Fitting a nanobody to the strand face of an H-NOX domain

The site on this heme NO-binding domain-containing protein from Acidiphilium posed a problem of mixed chemistry. Its strands presented greasy side chains alongside charged and polar ones, so a binder had to cover the first kind without leaving the second short of partners. The structures and binding outcomes here were all predicted by computer, and none was measured.

Target sequence: MIGLIPFLVDRFTTSHCGGDARQTILTACGQPPDFEFNIAQTYDDDLCRTVITAMAARTGLTVPDLYDRLGVFFLDWLAENLGSLFVGAEDTASFLMRLPIVYNSFAGTARGSGLQGAFEVVSVRPNGDHLRVTYQSQARFAGFYASFMRAVAAHFKQPIAINILAGDLDSPFCVFDVAALPVHPTPPSARQIYARDQPEVILCHGD

Starting nanobody: QVQLQESGGGLVQAGGSLRLSCAASGNLSKHLVMGWYRQAPGKEREFVAAINIGGDTSYADSVKGRFTISRDNAKNTVYLQMNSLKPEDTAVYYCASITTDYWGQGTQVTVSS

This is the structural model for those sequences.
């Protein structure tokens, strides 16, 4: 797994659970409590799911709820640290089509760290008025990518429907159909409200 | 453009086996997810099985343990081994490049009781 994902999962843990809970979670996941993730390195494919599962156990939140919060956190981090990614992206579809480029840039950095073969973890293609999005990784992190796409849609205020055509959110691959929803306004989603607010401190302080 | 051709359909008795093949041609992406769908008379098309380029698989619950999807990347061919066939498996079976939304013409499978 490329280092960007576990790097941001670690920052998410600290931000939402506090430093003491982060140390307990990392120790439970077989990492030293003072361990630092490096964006330029590769990590075990199971690591991010193990951390999220440990967060769910401590907070009482579900894994889907944590993925939704992580999706918002990830998008906010990209806006703060890779703001050029948003220049000229005027809608959800144009932004999502940039994801393979971002992933390939970080995968290129991690390639010397033992990644073999080049295949895209995320592929985004136009399909009529829809997008066809393919996730492929032994990390089995497709649920995060579904939540991230929803966070992007909320950012552009363009509601979407995501349908699974093949695989599932816990499988090594998942193929999504992504379509714009009708413009009949729904109140801003909890995710959109969440993305615009300060990060909520999740009560992970169950010592 | 991807072109898909199914073969191996036919008539078989309940409890029997068939193997479907799907030959893919054209300009293929190395990241294609390939699969099989089926449509019974008067029903909507439903997912059966899928396989990615790495050999990872996914199955509909109704076929798990009876059907096996496989692929030969050198031949650009996808297979569906169908064992313990039931009359409920009677349908037109379609090969698909799910990633690109290309479809074959379909092959008829009929399971007699």
């Amino acid at each position: 797994m490329i280092g960007l994902i576990p790097f941001l999962v670690d920052r998410f843990t600290t931000s939402h659970c506090g430093g003491d809970a982060r140390q307990t979670i990392l120790t439970a996941c077989g990492q030293p409590p003072d361990f630092e993730f490096n964006i330029a390195q590769t990590y075990d494919d199971d690591l991010c799911r193990t951390v999220i599962t440990a967060m769910a156990a401590r907070t009482g939140l579900t894994v889907p709820d944590l993925y939704d919060r992580l999706g918002v956190f990830f998008l906010d981090w990209l806006a703060e640290n890779l703001g050029s990614l948003f220049v000229g992206a005027e809608d959800t579809a144009s932004f999502l089509m940039r994801l393979p480029i971002v992933y390939n840039s970080f995968a290129g950095t991690a390639r010397g760290s033992g990644l073999q073969g080049a295949f895209e973890v995320v592929s985004v293609r136009p399909n009529g008025d829809h997008l066809r999005v393919t996730y492929q990784s032994q990390a089995r992190f497709a649920g995060f990518y579904a939540s991230f796409m929803r966070a992007v849609a909320a950012h552009f205020k363009q509601p979407i429907a995501i349908n699974i055509l093949a695989g599932d959110l816990d499988s090594p691959f998942c193929v999504f159909d992504v379509a714009a929803l009708p413009v009949h306004p729904t109140p801003p989603s909890a995710r959109q409200i969440y993305a615009r607010d300060q990060p909520e401190v999740i009560l992970c302080h169950g010592d | 453009q991807v072109q898909l051709q199914e073969s191996g359909g036919g008539l078989v008795q309940a409890g029997g086996s068939l193997r479907l093949s799907c030959a893919a041609s054209g300009n293929l992406s190395k990241h294609l997810v390939m699969g099989w769908y089926r449509q019974a008379p008067g029903k909507e098309r439903e997912f059966v099985a899928a396989i990615n380029i790495g050999g990872d698989t996914s199955y509909a619950d109704s076929v798990k343990g009876r059907f096996t999807i496989s692929r030969d990347n050198a031949k650009n061919t996808v297979y569906l081994q169908m064992n313990s066939l039931k009359p409920e498996d009677t349908a037109v079976y379609y090969c698909a490049s799910i990633t690109t939304d290309y479809w074959g013409q379909g092959t008829q499978v009929t399971v007699s009781s």

Numbering runs sequentially along each chain and follows no antibody scheme. In the starting model, the nanobody's CDR2 gathered around target F173, Q136 and Q138, CDR1 reached E120, and CDR3 lay against R132. Every swap was made in the binder, and each design was compared with its parent, the best design up to that point.

Design 1. D56F and I98V came together. In CDR2, D56 had hydrogen-bonded to target Q138 and rested on P172 and F173. In CDR3, I98 had covered target A166 and V175, its backbone bonded to R132. The pair was predicted to weaken binding greatly, and no reliable pose emerged. Phenylalanine cannot replace the aspartate's hydrogen bond and valine offers less greasy surface, so either could have been responsible.

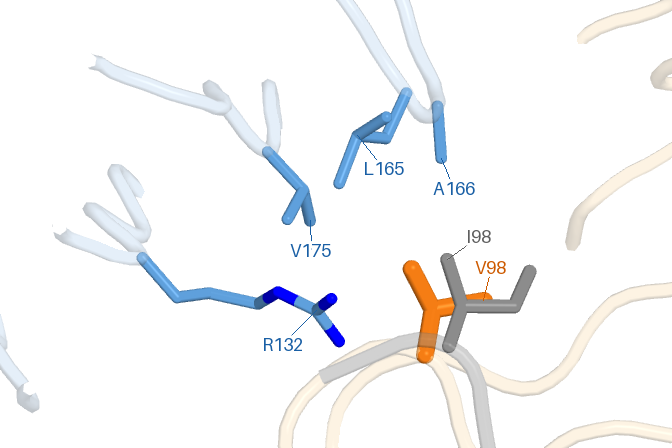
I98V beside target R132, L165, A166 and V175, with the old side chain gray, the new one orange and target residues blue. Throughout, dashed lines are the polar contacts of just the one model drawn; the text follows the consensus of the predictions, so the two can differ.

Design 2. A50P changed a small CDR2 residue that sat against target F173. With proline there, predicted binding went down, and the model could not place the binder with confidence. Proline removes a backbone NH and restricts the chain, which may have distorted the support for this contact.

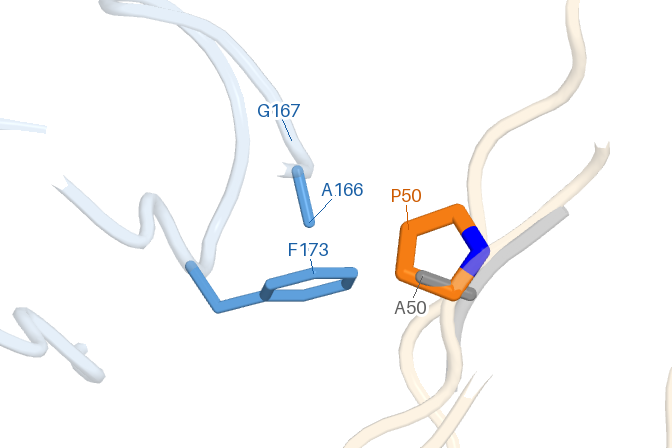
A50P laid onto the parent's pose, near target A166, G167 and F173.

Design 3. T100R replaced a CDR3 threonine that had leaned on target R125. This binder was modelled as binding more strongly than its parent, and the swap was kept. The pose shifted and R100 formed a salt bridge with target E120. Binder L32 also reached E120, I98 gained L165, and D101 traded N127 for V124. The long, positive side chain probably helped by reaching an acid that threonine could not, though the reseating may have mattered too.

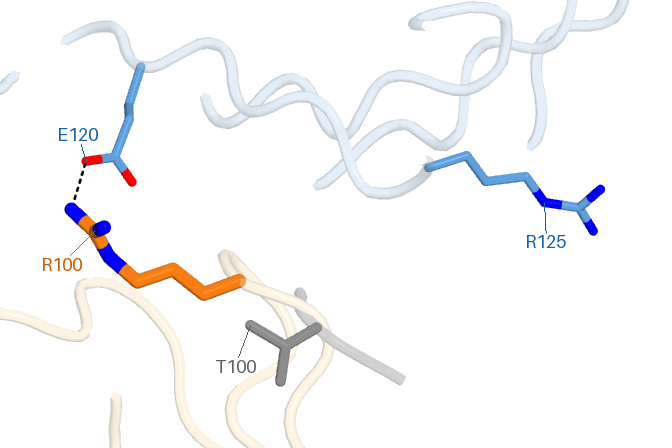
T100R with target E120 and R125.

Design 4. S58N in CDR2 was paired with T99D in CDR3. S58 had touched target F173, while T99 only grazed E120, V122, R132 and T134. Computationally, the design compared favorably with its parent, and both swaps were carried forward. N58 kept F173 and added packing and a hydrogen bond at the backbone of target G167, whereas D99 made only glancing contacts. The new bond was a plausible source of gain, but neither swap was tested alone. R100 lost its salt bridge and ended up near the like-charged target R125, so the improvement did not require that bridge.

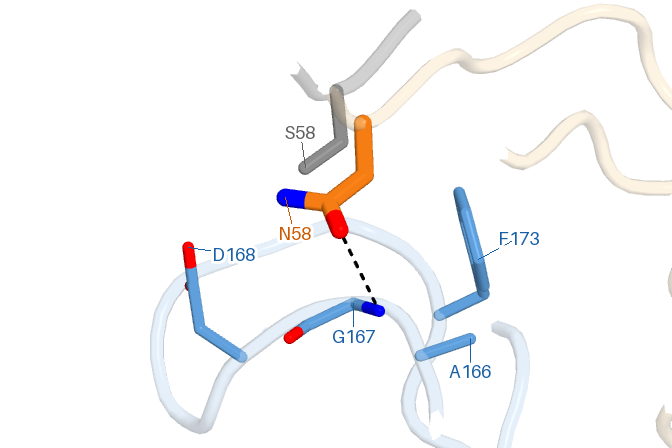
S58N among target A166, G167, D168 and F173.

Design 5. K30S altered a CDR1 residue with no lasting target contact, and N52S a CDR2 residue that bonded to target Q136 and lay on F173. Predicted binding appeared essentially unaffected, and the parent was retained. S30 stayed clear of the target, and S52 reproduced both of the asparagine's contacts, suggesting that another small, neutral polar group could do the same job.

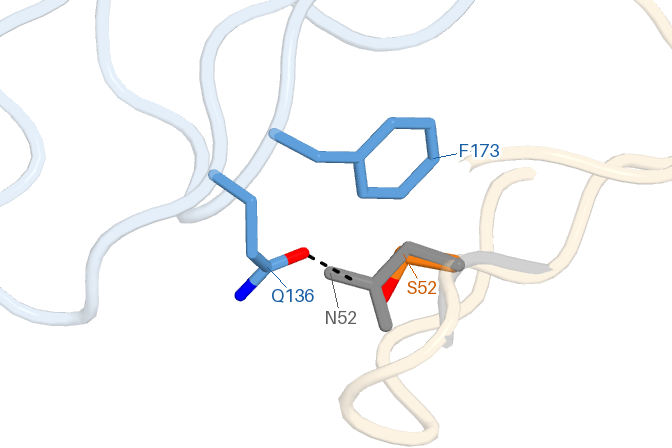
N52S with target Q136 and F173, the old binder laid onto the new pose.

Design 6. H31L in CDR1 accompanied I53T and G54Y in CDR2. By this stage H31 had no consistent contact, nor had G54, and I53 merely brushed target F119 and Q136. The trio was predicted to strengthen binding, and this design became the parent. T53 hydrogen-bonded to Q136 and Y54 lay against the same glutamine, while L31 stayed out of contact. Elsewhere R100 moved away from target R125 onto V122, and the framework's Y37 and F47 let go of L165 and A166. Giving Q136 both a polar partner and an aromatic cover probably helped, although this design could not apportion the credit.

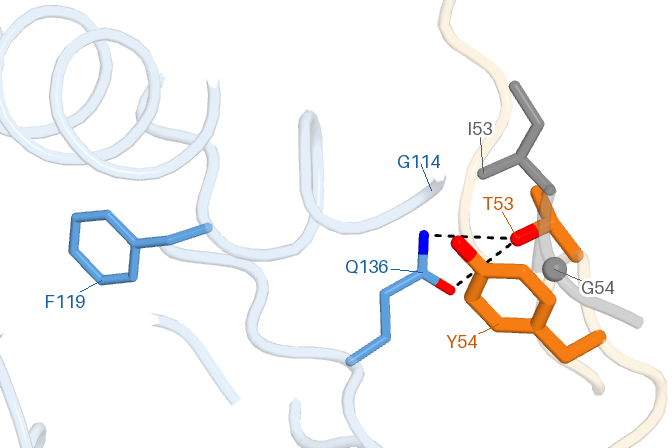
I53T and G54Y near target G114, F119 and Q136.

Design 7. L32Q, Y54P and D101N touched all three CDRs. L32 had rested on target E120 and T134, Y54 on Q136, and D101 on V124 and R132, forming a salt bridge with the arginine. With these swaps, computed binding fell. Q32 found hydrogen bonds to E120 and Q136, but P54 scarcely reached Q136 and binder T53 lost its bond there. N101 kept the packing without the salt bridge. The new hydrogen bonds apparently did not make up for the losses.

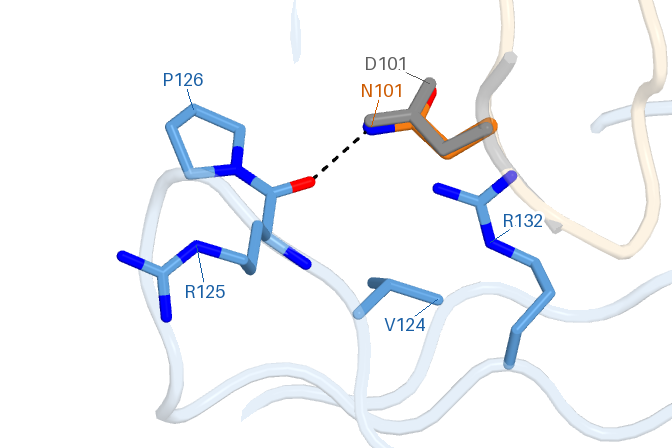
D101N beside target V124, R125, P126 and R132.

Design 8. Y54G, G55R and N58K all fell in CDR2. Y54 had covered target Q136, G55 had no regular contact, and N58 had bonded to the G167 backbone while touching F173. This binder was predicted to bind far more weakly than the parent. Neither G54 nor R55 engaged the target. K58 gained a salt bridge with target D168 but gave up the backbone bond and F173. One ion pair was probably poor compensation for those contacts and the missing tyrosine.

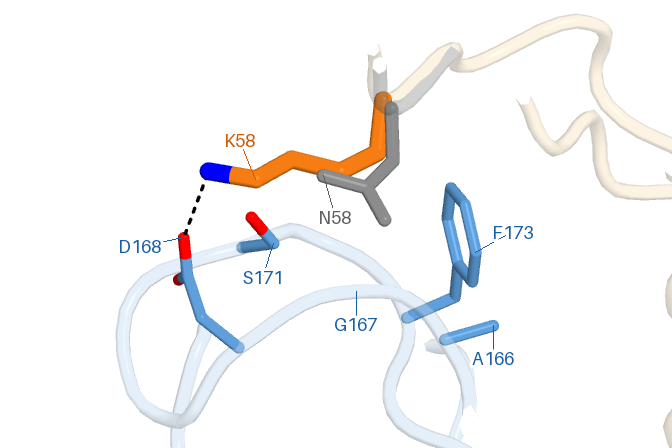
N58K among target A166, G167, D168, S171 and F173.

Design 9. N58Y replaced the asparagine against target G167 and F173, and D99K an aspartate that now rested on T134. In the computation, this design compared very unfavorably with the parent and gave no trustworthy pose. Tyrosine may have been too large for the space, or lysine may have been repelled by nearby target R132.

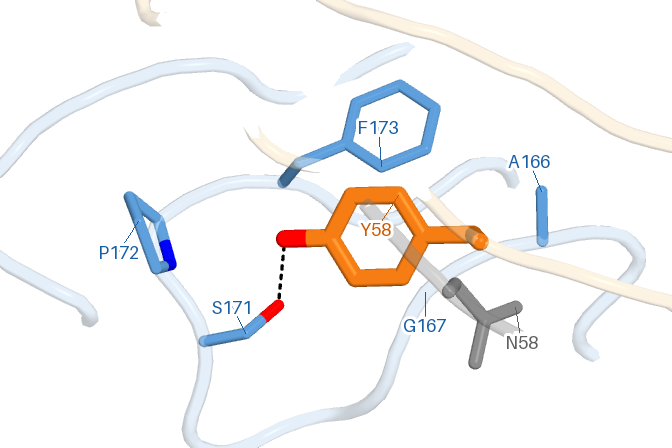
N58Y near target A166, G167, S171, P172 and F173.

Design 10. D99E lengthened the acid on target T134 by one methylene. Modelled binding appeared diminished. E99 only skimmed T134 and its neighbors, and binder D101 lost target V124. Since the charge was unchanged, the likely issue was fit, with the shorter side chain sitting better.

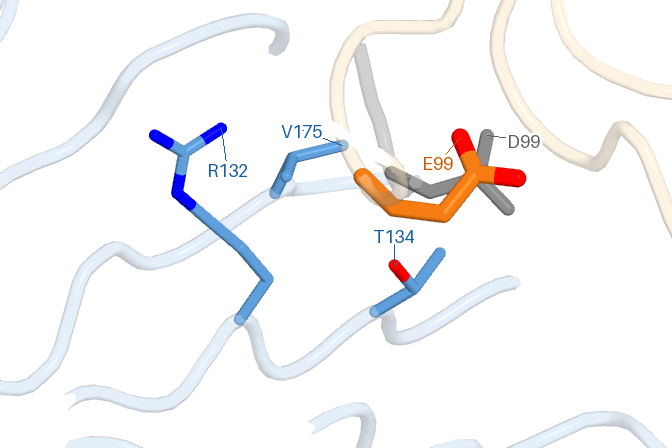
D99E with target R132, T134 and V175.

Design 11. N52D and T53I changed two residues that hydrogen-bonded to target Q136, the first also touching F173. The prediction was that they weakened binding severely. D52 retained both contacts, but I53, with no hydroxyl, hardly touched Q136. That lost bond was one likely cost, and placing a charge against the F173 ring may have been another.

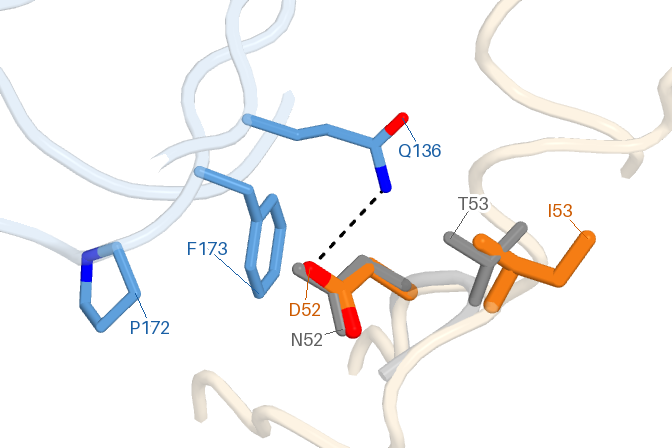
N52D and T53I beside target Q136, P172 and F173.

Design 12. A50F and N58F put aromatic rings at two positions that had touched target F173, with N58 also bonding to G167. Predicted binding dropped sharply, and no dependable pose was found. Although rings can pair well with phenylalanine, two here probably overfilled the space, and F58 could not supply the asparagine's hydrogen bond.

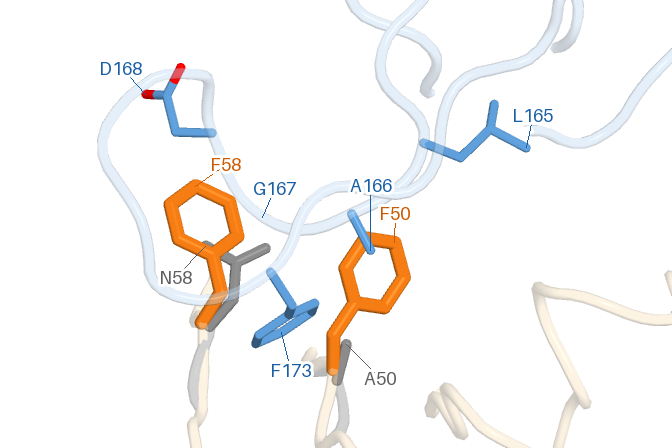
N58F and A50F laid onto the parent's pose, near target L165, A166, G167, D168 and F173.

Design 13. Y54N replaced the ring on target Q136, and R100Y the arginine on V122. This binder was expected to bind much more weakly than the parent. Y100 kept V122 and added a hydrogen bond to E120, but N54 made no lasting contact, and binder L32 and D101 lost T134 and V124 respectively. Uncovering Q136 may have contributed, though its cost could not be separated from that of removing the arginine.

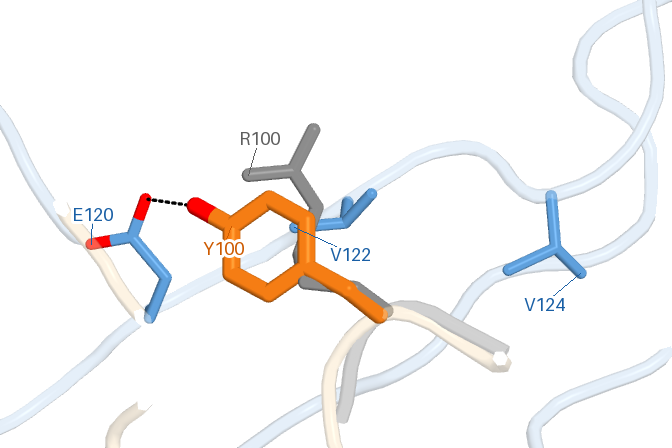
R100Y with target E120, V122 and V124.

Design 14. R100T, alone, restored the starting residue in place of the arginine on target V122. Computationally, it fared far worse than the parent. T100 only grazed R125. This confirmed the arginine's value in the model even without a salt bridge, perhaps because its long aliphatic stem reached V122.

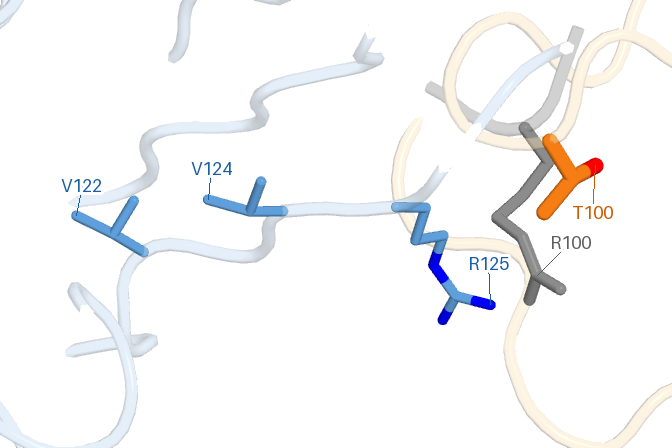
R100T near target V122, V124 and R125.

Design 15. T53V and Y54W changed the hydroxyl bonded to target Q136 and the ring lying against it. Predicted binding appeared greatly diminished. W54 still covered Q136 and also reached L115, while V53 made only faint contact. Valine has nearly threonine's shape, so the missing hydroxyl was a natural suspect, as in design 11, but the larger ring may also have fitted badly.

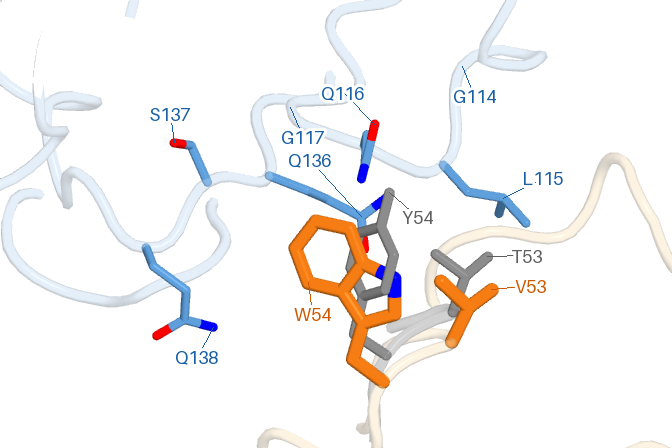
Y54W and T53V beside the target's G114 to G117 and Q136 to Q138 stretches.

Design 16. Y54V changed only the tyrosine on target Q136. It was predicted to weaken binding greatly. V54 made no persistent contact, much like glycine and asparagine before it. This isolated the tyrosine's importance and suggested that greasiness was insufficient without the reach and flat face of a ring.

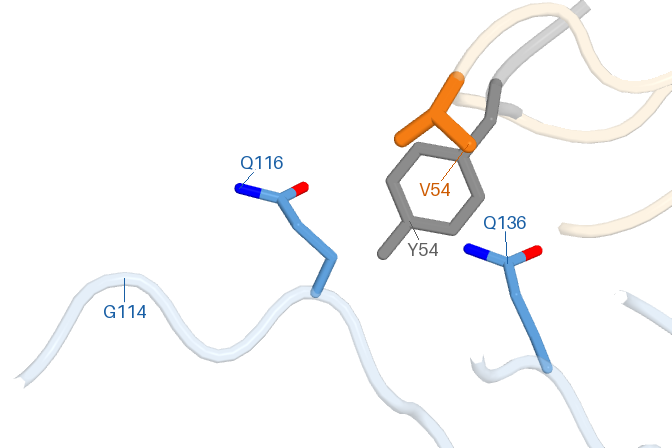
Y54V with target G114, Q116 and Q136.

The best overall was design 6, carrying H31L, I53T, G54Y, S58N, T99D and T100R. Its interface was modelled with confidence, and its predicted binding was far better than the starting nanobody's.

Final sequence: QVQLQESGGGLVQAGGSLRLSCAASGNLSKLLVMGWYRQAPGKEREFVAAINTYGDTNYADSVKGRFTISRDNAKNTVYLQMNSLKPEDTAVYYCASIDRDYWGQGTQVTVSS

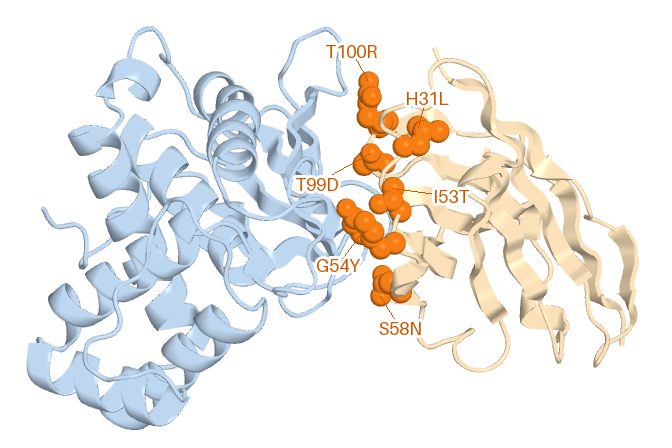
The final complex, with the target pale blue, the binder pale orange and side chains that differ from the start shown as orange spheres.

The predictions favored a binder that surrounded target Q136, with a small neutral hydrogen-bonding residue at 52, threonine at 53 and tyrosine at 54. Around target F173 they favored compact side chains: V33, A50, D56 bonding to Q138, and N58 bonding to the G167 backbone. In CDR3, the preferred arrangement was I98 over target L165, A166 and V175, a short acid at 99 on T134, arginine at 100 on V122, and D101 paired with R132. Single swaps supported A50, Y54, D99 and R100, while the other preferences rested on contacts and combined swaps.

The models argued against proline at 50, added bulk around F173, losing the hydroxyl at 53, shrinking 54 or 100, and lengthening 99. They also gave little reason to chase an extra salt bridge or hydrogen bond at the expense of the close fit around Q136 and F173.